Biochemist: The target is holo-[acyl-carrier-protein] synthase from Buchnera aphidicola subsp. Baizongia pistaciae.

Target sequence: MSILGVGIDILSILRIKRIIKNKLGTKFSQKILSNYELNILPNCKQNYTKFLANRFSVKEAASKALGTGIRNGLKFSDLELHHDKNGKPYLKFLKQAKKMLQAMNTKSTHVSLSDEKLYVCAIVIFED

Starting minibinder: DDWSVEELEAFLNRDLSPEEIDELIDRIIKAMEKVEDDEDGDDDDEEIMDKLLDLLPRALRKSN

Computed backbone of the complex, before any changes:
């Protein structure tokens, strides 16, 4: 077994809040979130900011682990954050992201998130 | 003091301080607000909005 990719990201929650503070926040959210994630989006602004910050950060970490960043057909909406019954985060990979994961011969993916008042941190690891 | 997409992208490509990243985000938001307030709503406005929306994730990445 070997590690195929590692990505880490740290993100200012205040910067996310700055973006979504006005009516344009909907457009930004629609760019970042998958259809599933848009359907479970919290109504409360407080939860909304952290919801978006966590998903942006983990998707950035994933794109770094893929080795490409979000470009060349890979979209933020091709990555989807889920939680198991114990609250453990995991990613689903759709469309181009799924193709890239398969091309790497990835057999396992690992996700961890942590947040504080001002920051979110995410790490993604791919193994064969 | 309104910046074009090209000017914003040029600024983004520099090494930026945390304060400059915050300024960049504010300028991108200002440019987006100007496009949205333009009531003609033609295809060029939608393309400009898409380009501006693409700059926001890039600006957020500069903080890492």
């Amino acid at each position: 077994m070997s590690i195929l990719g590692v990505g880490i990201d740290i993100l200012s929650i205040l910067r996310i809040k700055r973006i979504i503070k006005n009516k344009l926040g909907t457009k930004f959210s629609q760019k970042i979130l998958s259809n599933y994630e848009l359907n479970i989006l919290p109504n409360c602004k407080q939860n909304y900011t952290k919801f978006l910050a966590n998903r942006f950060s983990v998707k950035e970490a994933a794109s770094k682990a893929l080795g490409t960043g979000i470009r060349n057909g890979l979209k933020f909406s091709d990555l989807e954050l889920h939680h198991d019954k114990n609250g453990k985060p995991y990613l689903k990979f759709l469309k181009q992201a799924k193709k890239m994961l398969q091309a790497m011969n990835t057999k396992s993916t690992h996700v961890s998130l942590s947040d504080e008042k001002l920051y979110v941190c995410a790490i993604v690891i791919f193994e064969d | 003091d309104d910046w074009s997409v090209e000017e914003l992208e040029a600024f983004l490509n520099r090494d930026l301080s945390p304060e400059e990243i915050d300024e960049l985000i504010d300028r991108i938001i200002k440019a987006m607000e100007k496009v949205e307030d333009d009531e003609d709503g033609d295809d060029d406005d939608e393309e400009i909005m898409d380009k501006l929306l693409d700059l926001l994730p890039r600006a957020l990445r500069k903080s890492n």

Structural biologist: None of these binders has been made or tested, so all structures and binding effects are predictions.

Biochemist: What comes of changing the binder's glutamate 36 to histidine, leucine 53 to phenylalanine, proline 57 to alanine and asparagine 64 to tyrosine?

Structural biologist: This variant scores below the start. Phe53 trades target Lys27 for Phe28, Ile32 and Phe76, while Ala57 leaves Phe28. Hydrogen bonds to target Asp9 and Arg15 disappear, perhaps outweighing the new packing.

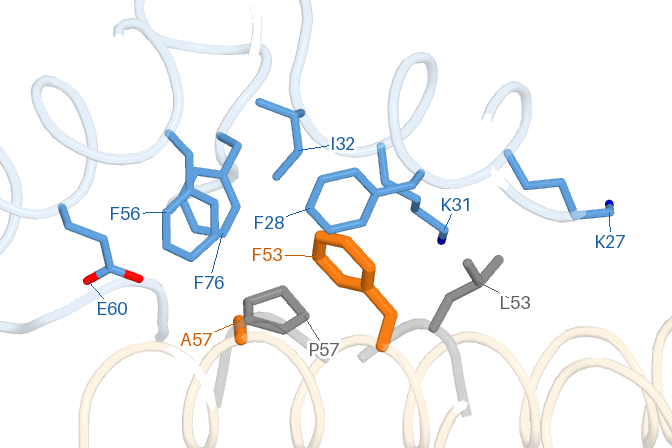
Leucine 53 to phenylalanine and proline 57 to alanine, old side chains gray and new orange, with target Phe28, Lys31 and Phe76 in blue. Each close-up shows one of several predicted models, with close polar atoms joined by dashes; the text counts only contacts that most of the models share.

Biochemist: And isoleucine 21 to valine, leucine 60 to phenylalanine and serine 63 to glutamine?

Structural biologist: They are predicted to impair binding greatly. Binder Leu60 nestles among target Leu11, Ile16, Ile19 and Phe56. The ring loses Ile16, suggesting a poorer fit, and Val21 only grazes target Arg15.

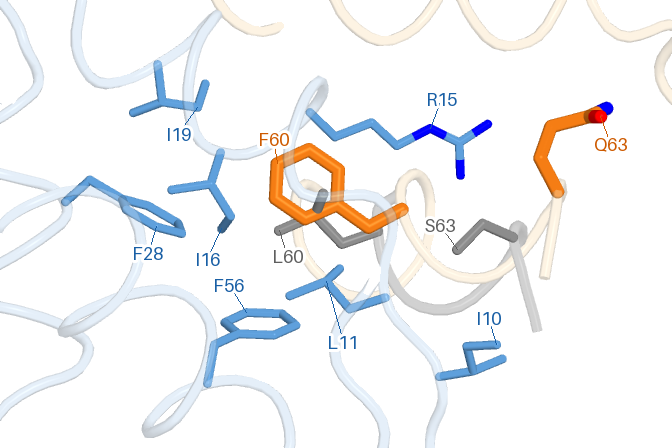
Leucine 60 to phenylalanine and serine 63 to glutamine, with target Arg15, Ile16 and Phe56.

Biochemist: What about isoleucine 21 to tyrosine, leucine 53 to glutamine, proline 57 to histidine and arginine 61 to asparagine?

Structural biologist: That scores far below the start, with no reliable placement. Putting polar groups near the target's phenylalanines and removing the charge paired with its Glu60 could both hurt.

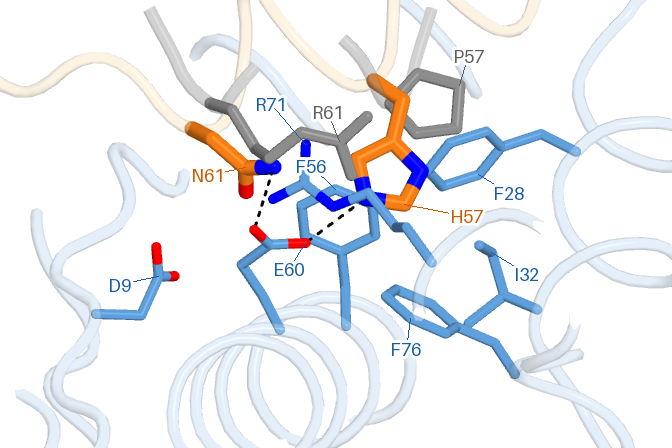
Proline 57 to histidine and arginine 61 to asparagine, with target Phe56, Glu60 and Phe76.

Biochemist: Methionine 32 to phenylalanine, proline 57 to phenylalanine and asparagine 64 to glutamate?

Structural biologist: The prediction is about level, so the start remains the running best. Phe57 adds target Lys31 and Ile32, and Glu64 pairs with target Lys64, but packing lost elsewhere may offset this.

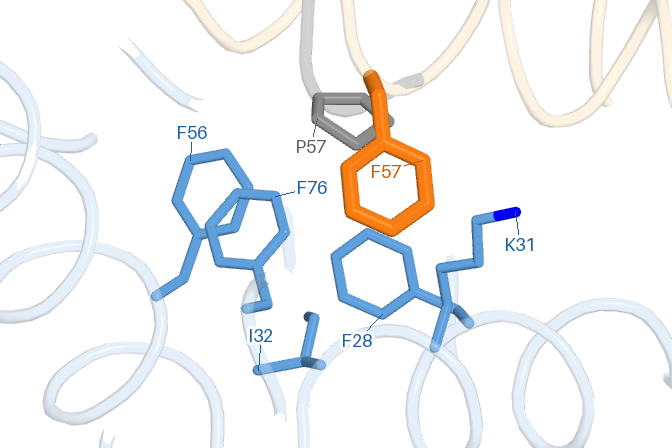
Proline 57 to phenylalanine, with target Phe28, Ile32 and Phe76.

Biochemist: How do isoleucine 25 to glutamine, methionine 32 to tryptophan and aspartate 37 to tyrosine fare?

Structural biologist: They come out far behind in the prediction, and the binder's position is uncertain. The original residues meet target Arg15, Arg18, Leu24 and Lys23, so disturbed packing and a missing Lys23 salt bridge are plausible causes.

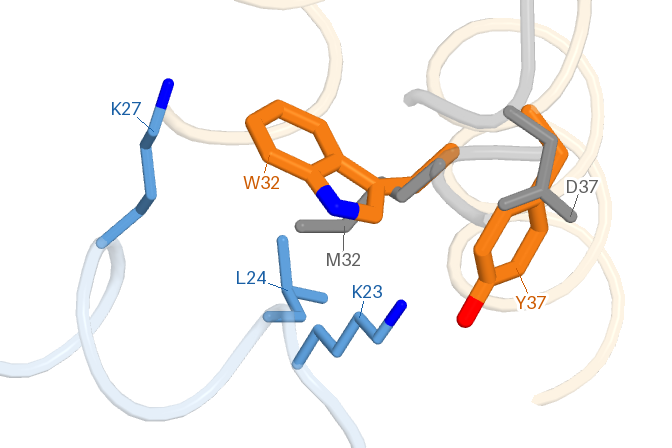
Methionine 32 to tryptophan and aspartate 37 to tyrosine, with target Lys23 and Leu24.

Biochemist: And glutamate 33 to asparagine, aspartate 37 to glutamine and asparagine 64 to methionine?

Structural biologist: This variant scores below the start. The binder shifts, giving up polar links to target Asn22, Lys23 and Asp9, which may help hold it in register.

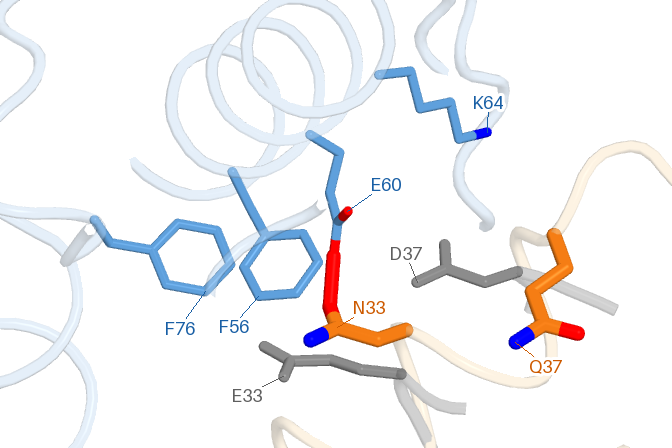
Glutamate 33 to asparagine and aspartate 37 to glutamine, with target Phe56, Glu60 and Lys64, the old binder overlaid on the new pose.

Biochemist: Isoleucine 29 to valine, proline 57 to glycine and arginine 61 to aspartate?

Structural biologist: Predicted binding is severely impaired, and no dependable arrangement emerges. Glycine may loosen the helix, while aspartate could repel target Glu60, which arginine attracts.

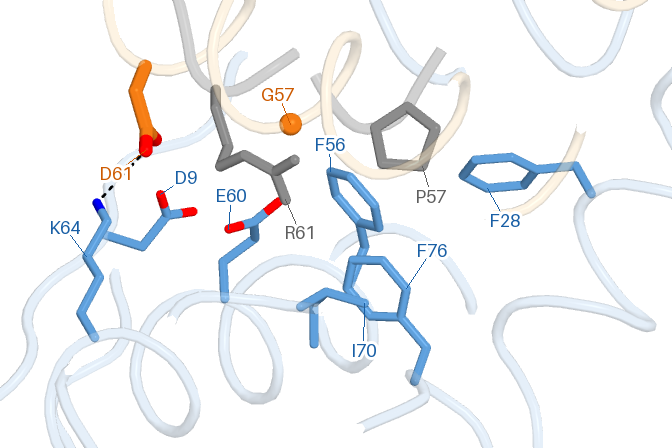
Proline 57 to glycine and arginine 61 to aspartate, with target Phe56 and Glu60.

Biochemist: What about isoleucine 21 to leucine, isoleucine 29 to leucine, methionine 32 to lysine and leucine 53 to isoleucine?

Structural biologist: They score far below the start, without a trustworthy complex to inspect. Lysine may suit target Leu24 and the nearby lysines poorly, but its effect isn't isolated.

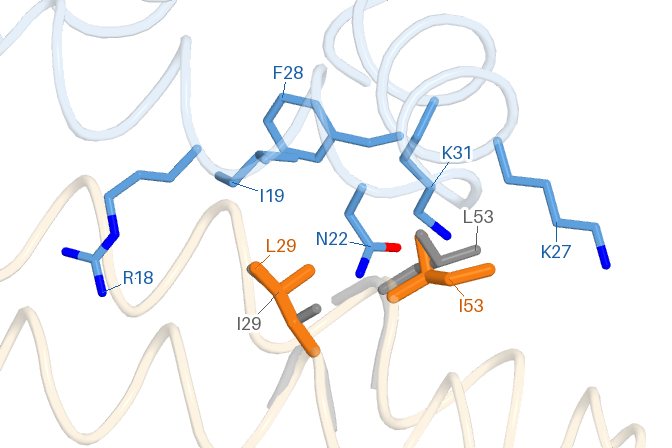
Isoleucine 29 to leucine and leucine 53 to isoleucine, with target Ile19, Lys27 and Lys31.

Biochemist: And aspartate 22 to histidine, leucine 60 to proline and arginine 61 to valine?

Structural biologist: The prediction puts them far behind and leaves the docking unresolved. They remove the charged partners of target Arg15 and Glu60, and proline probably distorts the helix where leucine fills a hydrophobic pocket.

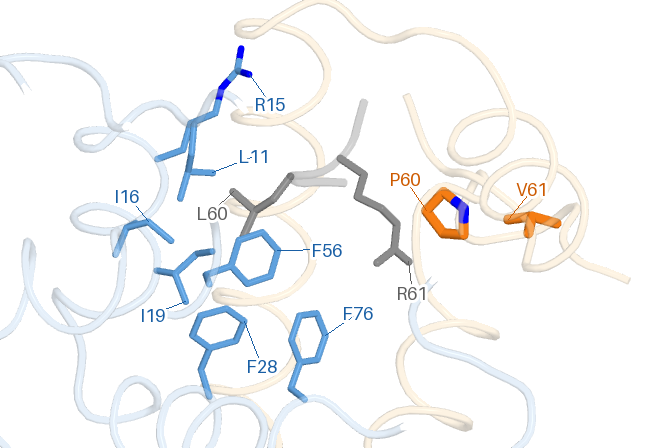
Leucine 60 to proline and arginine 61 to valine, overlaid on the earlier pose, with target Leu11, Ile19 and Phe56.

Biochemist: Isoleucine 29 to leucine, aspartate 43 to glutamate and proline 57 to alanine?

Structural biologist: These are predicted to improve binding, and all carry forward as the running best. Leu29 trades target Arg18 for Asn22, Ala57 keeps target Phe56 and Phe76, and Glu43 makes no lasting contact. Binder Leu60 gains target Phe28, and binder Asp50 pairs with target Lys31. Alanine may let the helix settle better, though it also appears in a losing variant.

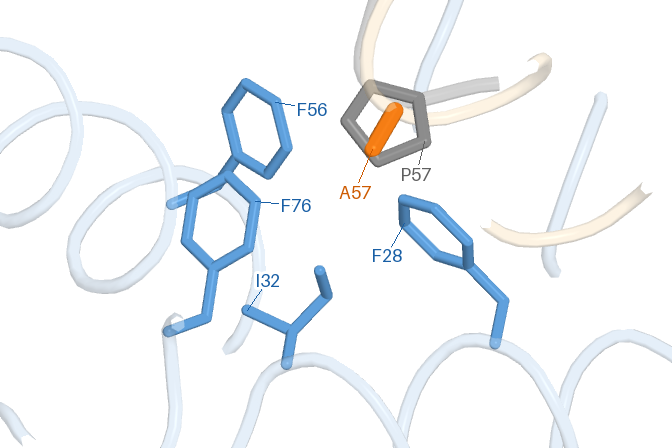
Proline 57 to alanine, with target Phe28, Phe56 and Phe76.

Biochemist: From there, proline 18 to aspartate, alanine 57 to valine and serine 63 to asparagine?

Structural biologist: The variant scores about the same and isn't kept. Asp18 adds a salt bridge to target Arg15 and Val57 reaches target Lys31, but binder Asp50 loses its bridge, possibly cancelling the gains.

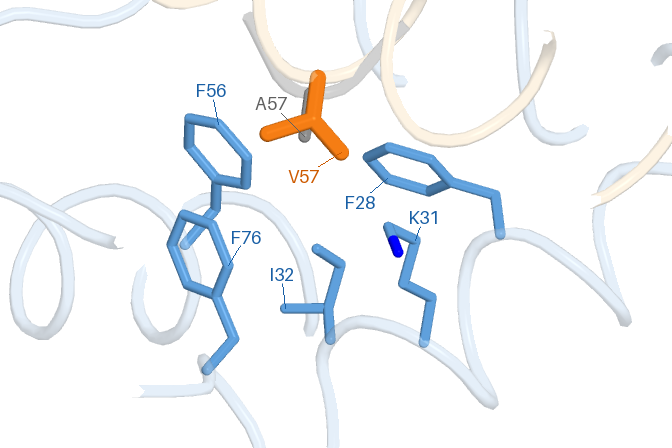
Alanine 57 to valine, with target Lys31, Phe56 and Phe76.

Biochemist: How about glutamate 33 to isoleucine, aspartate 54 to phenylalanine and alanine 57 to isoleucine?

Structural biologist: They score below the running best. Ile57 reaches more of the hydrophobic patch, but Ile33 loses the hydrogen bond to target Asn22 and Phe54 finds no stable partner, which may cost more.

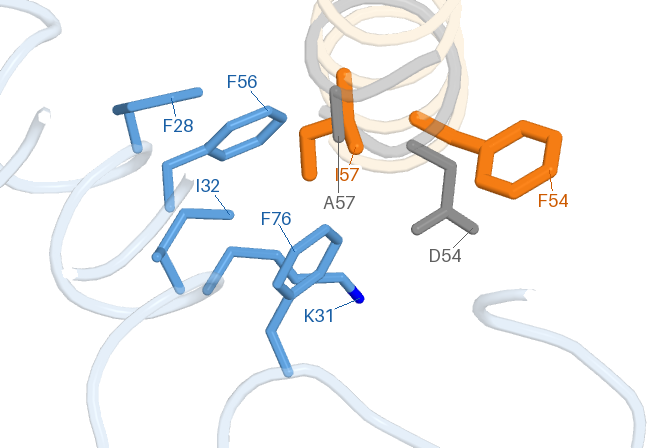
Alanine 57 to isoleucine and aspartate 54 to phenylalanine, with target Phe28, Lys31 and Ile32.

Biochemist: Aspartate 22 to glutamate, leucine 60 to glutamate and arginine 61 to asparagine?

Structural biologist: That comes out far behind in the prediction. The binder shifts, and its new Glu60 pairs with target Arg15 but lies near the target's Asp9 and Glu60. Lost hydrophobic packing and charge repulsion probably both contribute.

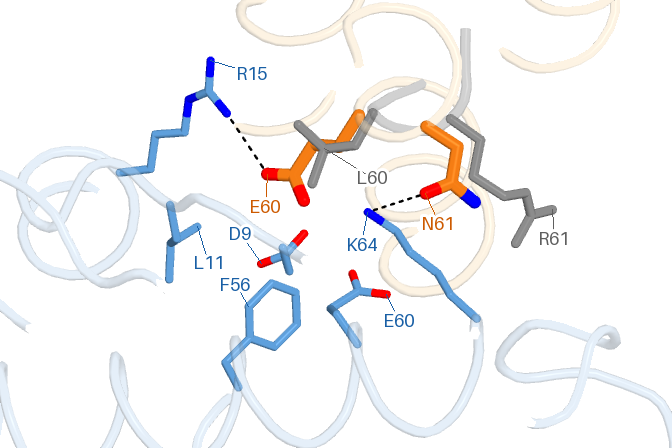
Leucine 60 to glutamate and arginine 61 to asparagine, with target Asp9, Arg15 and Glu60, the old binder overlaid on the new pose.

Biochemist: And isoleucine 25 to glutamine, aspartate 54 to glutamine and leucine 56 to threonine?

Structural biologist: They are predicted to impair binding sharply, leaving the placement unclear. Binder Leu56 covers target Ile19 and Phe28, which the smaller, polar threonine probably does poorly.

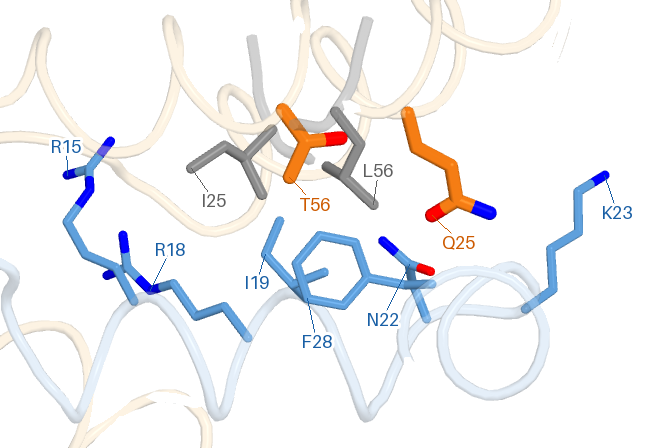
Leucine 56 to threonine and isoleucine 25 to glutamine, with target Arg15, Ile19 and Phe28.

Biochemist: Isoleucine 21 to tyrosine, aspartate 37 to tryptophan and methionine 49 to glutamine?

Structural biologist: This scores far below the running best. Gln49 gains a hydrogen bond to target Lys27, apparently too little compensation when Trp37 loses the salt bridge to target Lys23 and Tyr21 hardly reaches target Arg15.

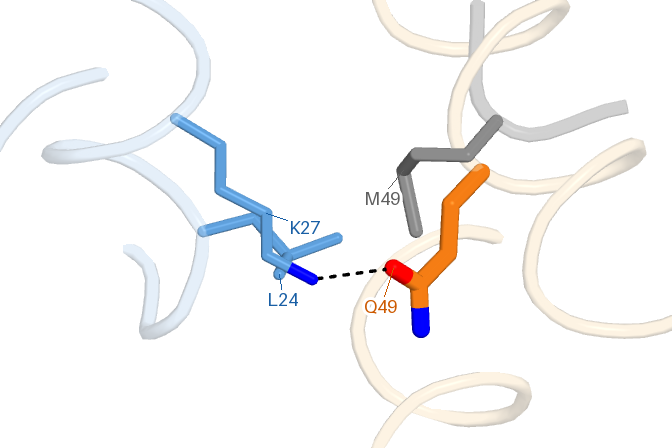
Methionine 49 to glutamine, with target Leu24 and Lys27.

Biochemist: What about arginine 14 to glycine, isoleucine 21 to valine, glutamate 36 to histidine and serine 63 to asparagine?

Structural biologist: They come out ahead in the prediction and are all kept. Val21 and His36 maintain packing against target Arg15 and Leu24 respectively, while Gly14 and Asn63 have no consistent partners. The contacts don't explain the gain.

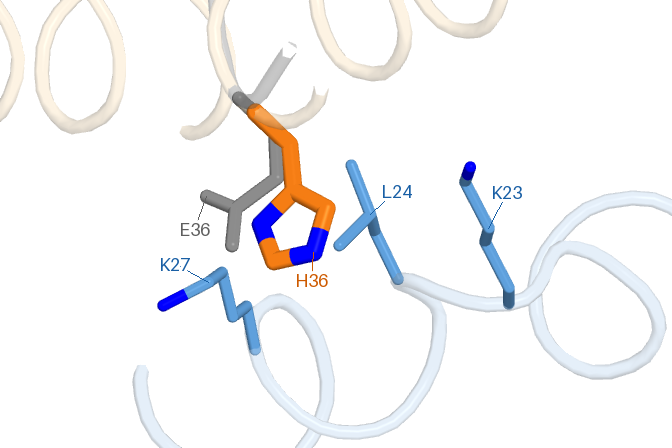
Glutamate 36 to histidine, with target Lys23, Leu24 and Lys27.

Biochemist: Which design is best overall?

Structural biologist: That variant, which scores far above the start and has a confidently predicted interface: DDWSVEELEAFLNGDLSPEEVDELIDRILKAMEKVHDDEDGDEDDEEIMDKLLDLLARALRKNN

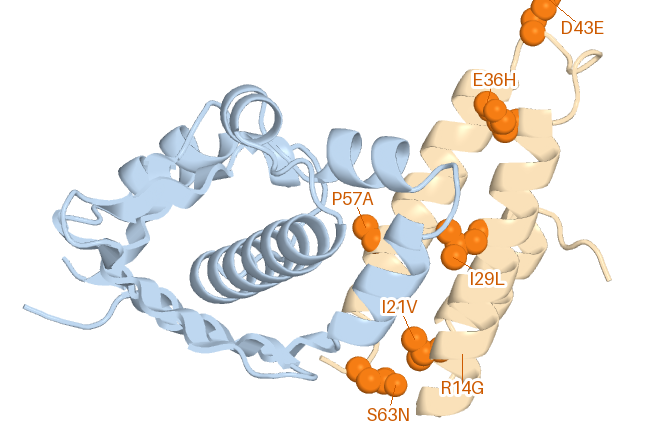
The whole complex, target pale blue and binder pale orange, with side chains that differ from the start as orange spheres.

Biochemist: What does this target want from a binder?

Structural biologist: The predictions favor a hydrophobic center edged with complementary charges. On the binder, keep leucines at 53, 56 and 60 against the surface around target Ile19, Phe28 and Phe56, and nonpolar side chains at 21, 25, 29 and 32. Alanine suits 57, where variants with larger hydrophobic residues bring no gain.

Around that center, they favor binder aspartates at 22, 26, 37 and 50 facing target Arg15, Arg18, Lys23 and Lys31, with binder Glu33 meeting target Asn22 and binder Arg61 pairing with target Glu60. Avoid stripping those charges or making the center polar. Every variant replacing binder Leu60 or Arg61 scores far lower, although the replacements always come in groups, so each position's importance remains an inference.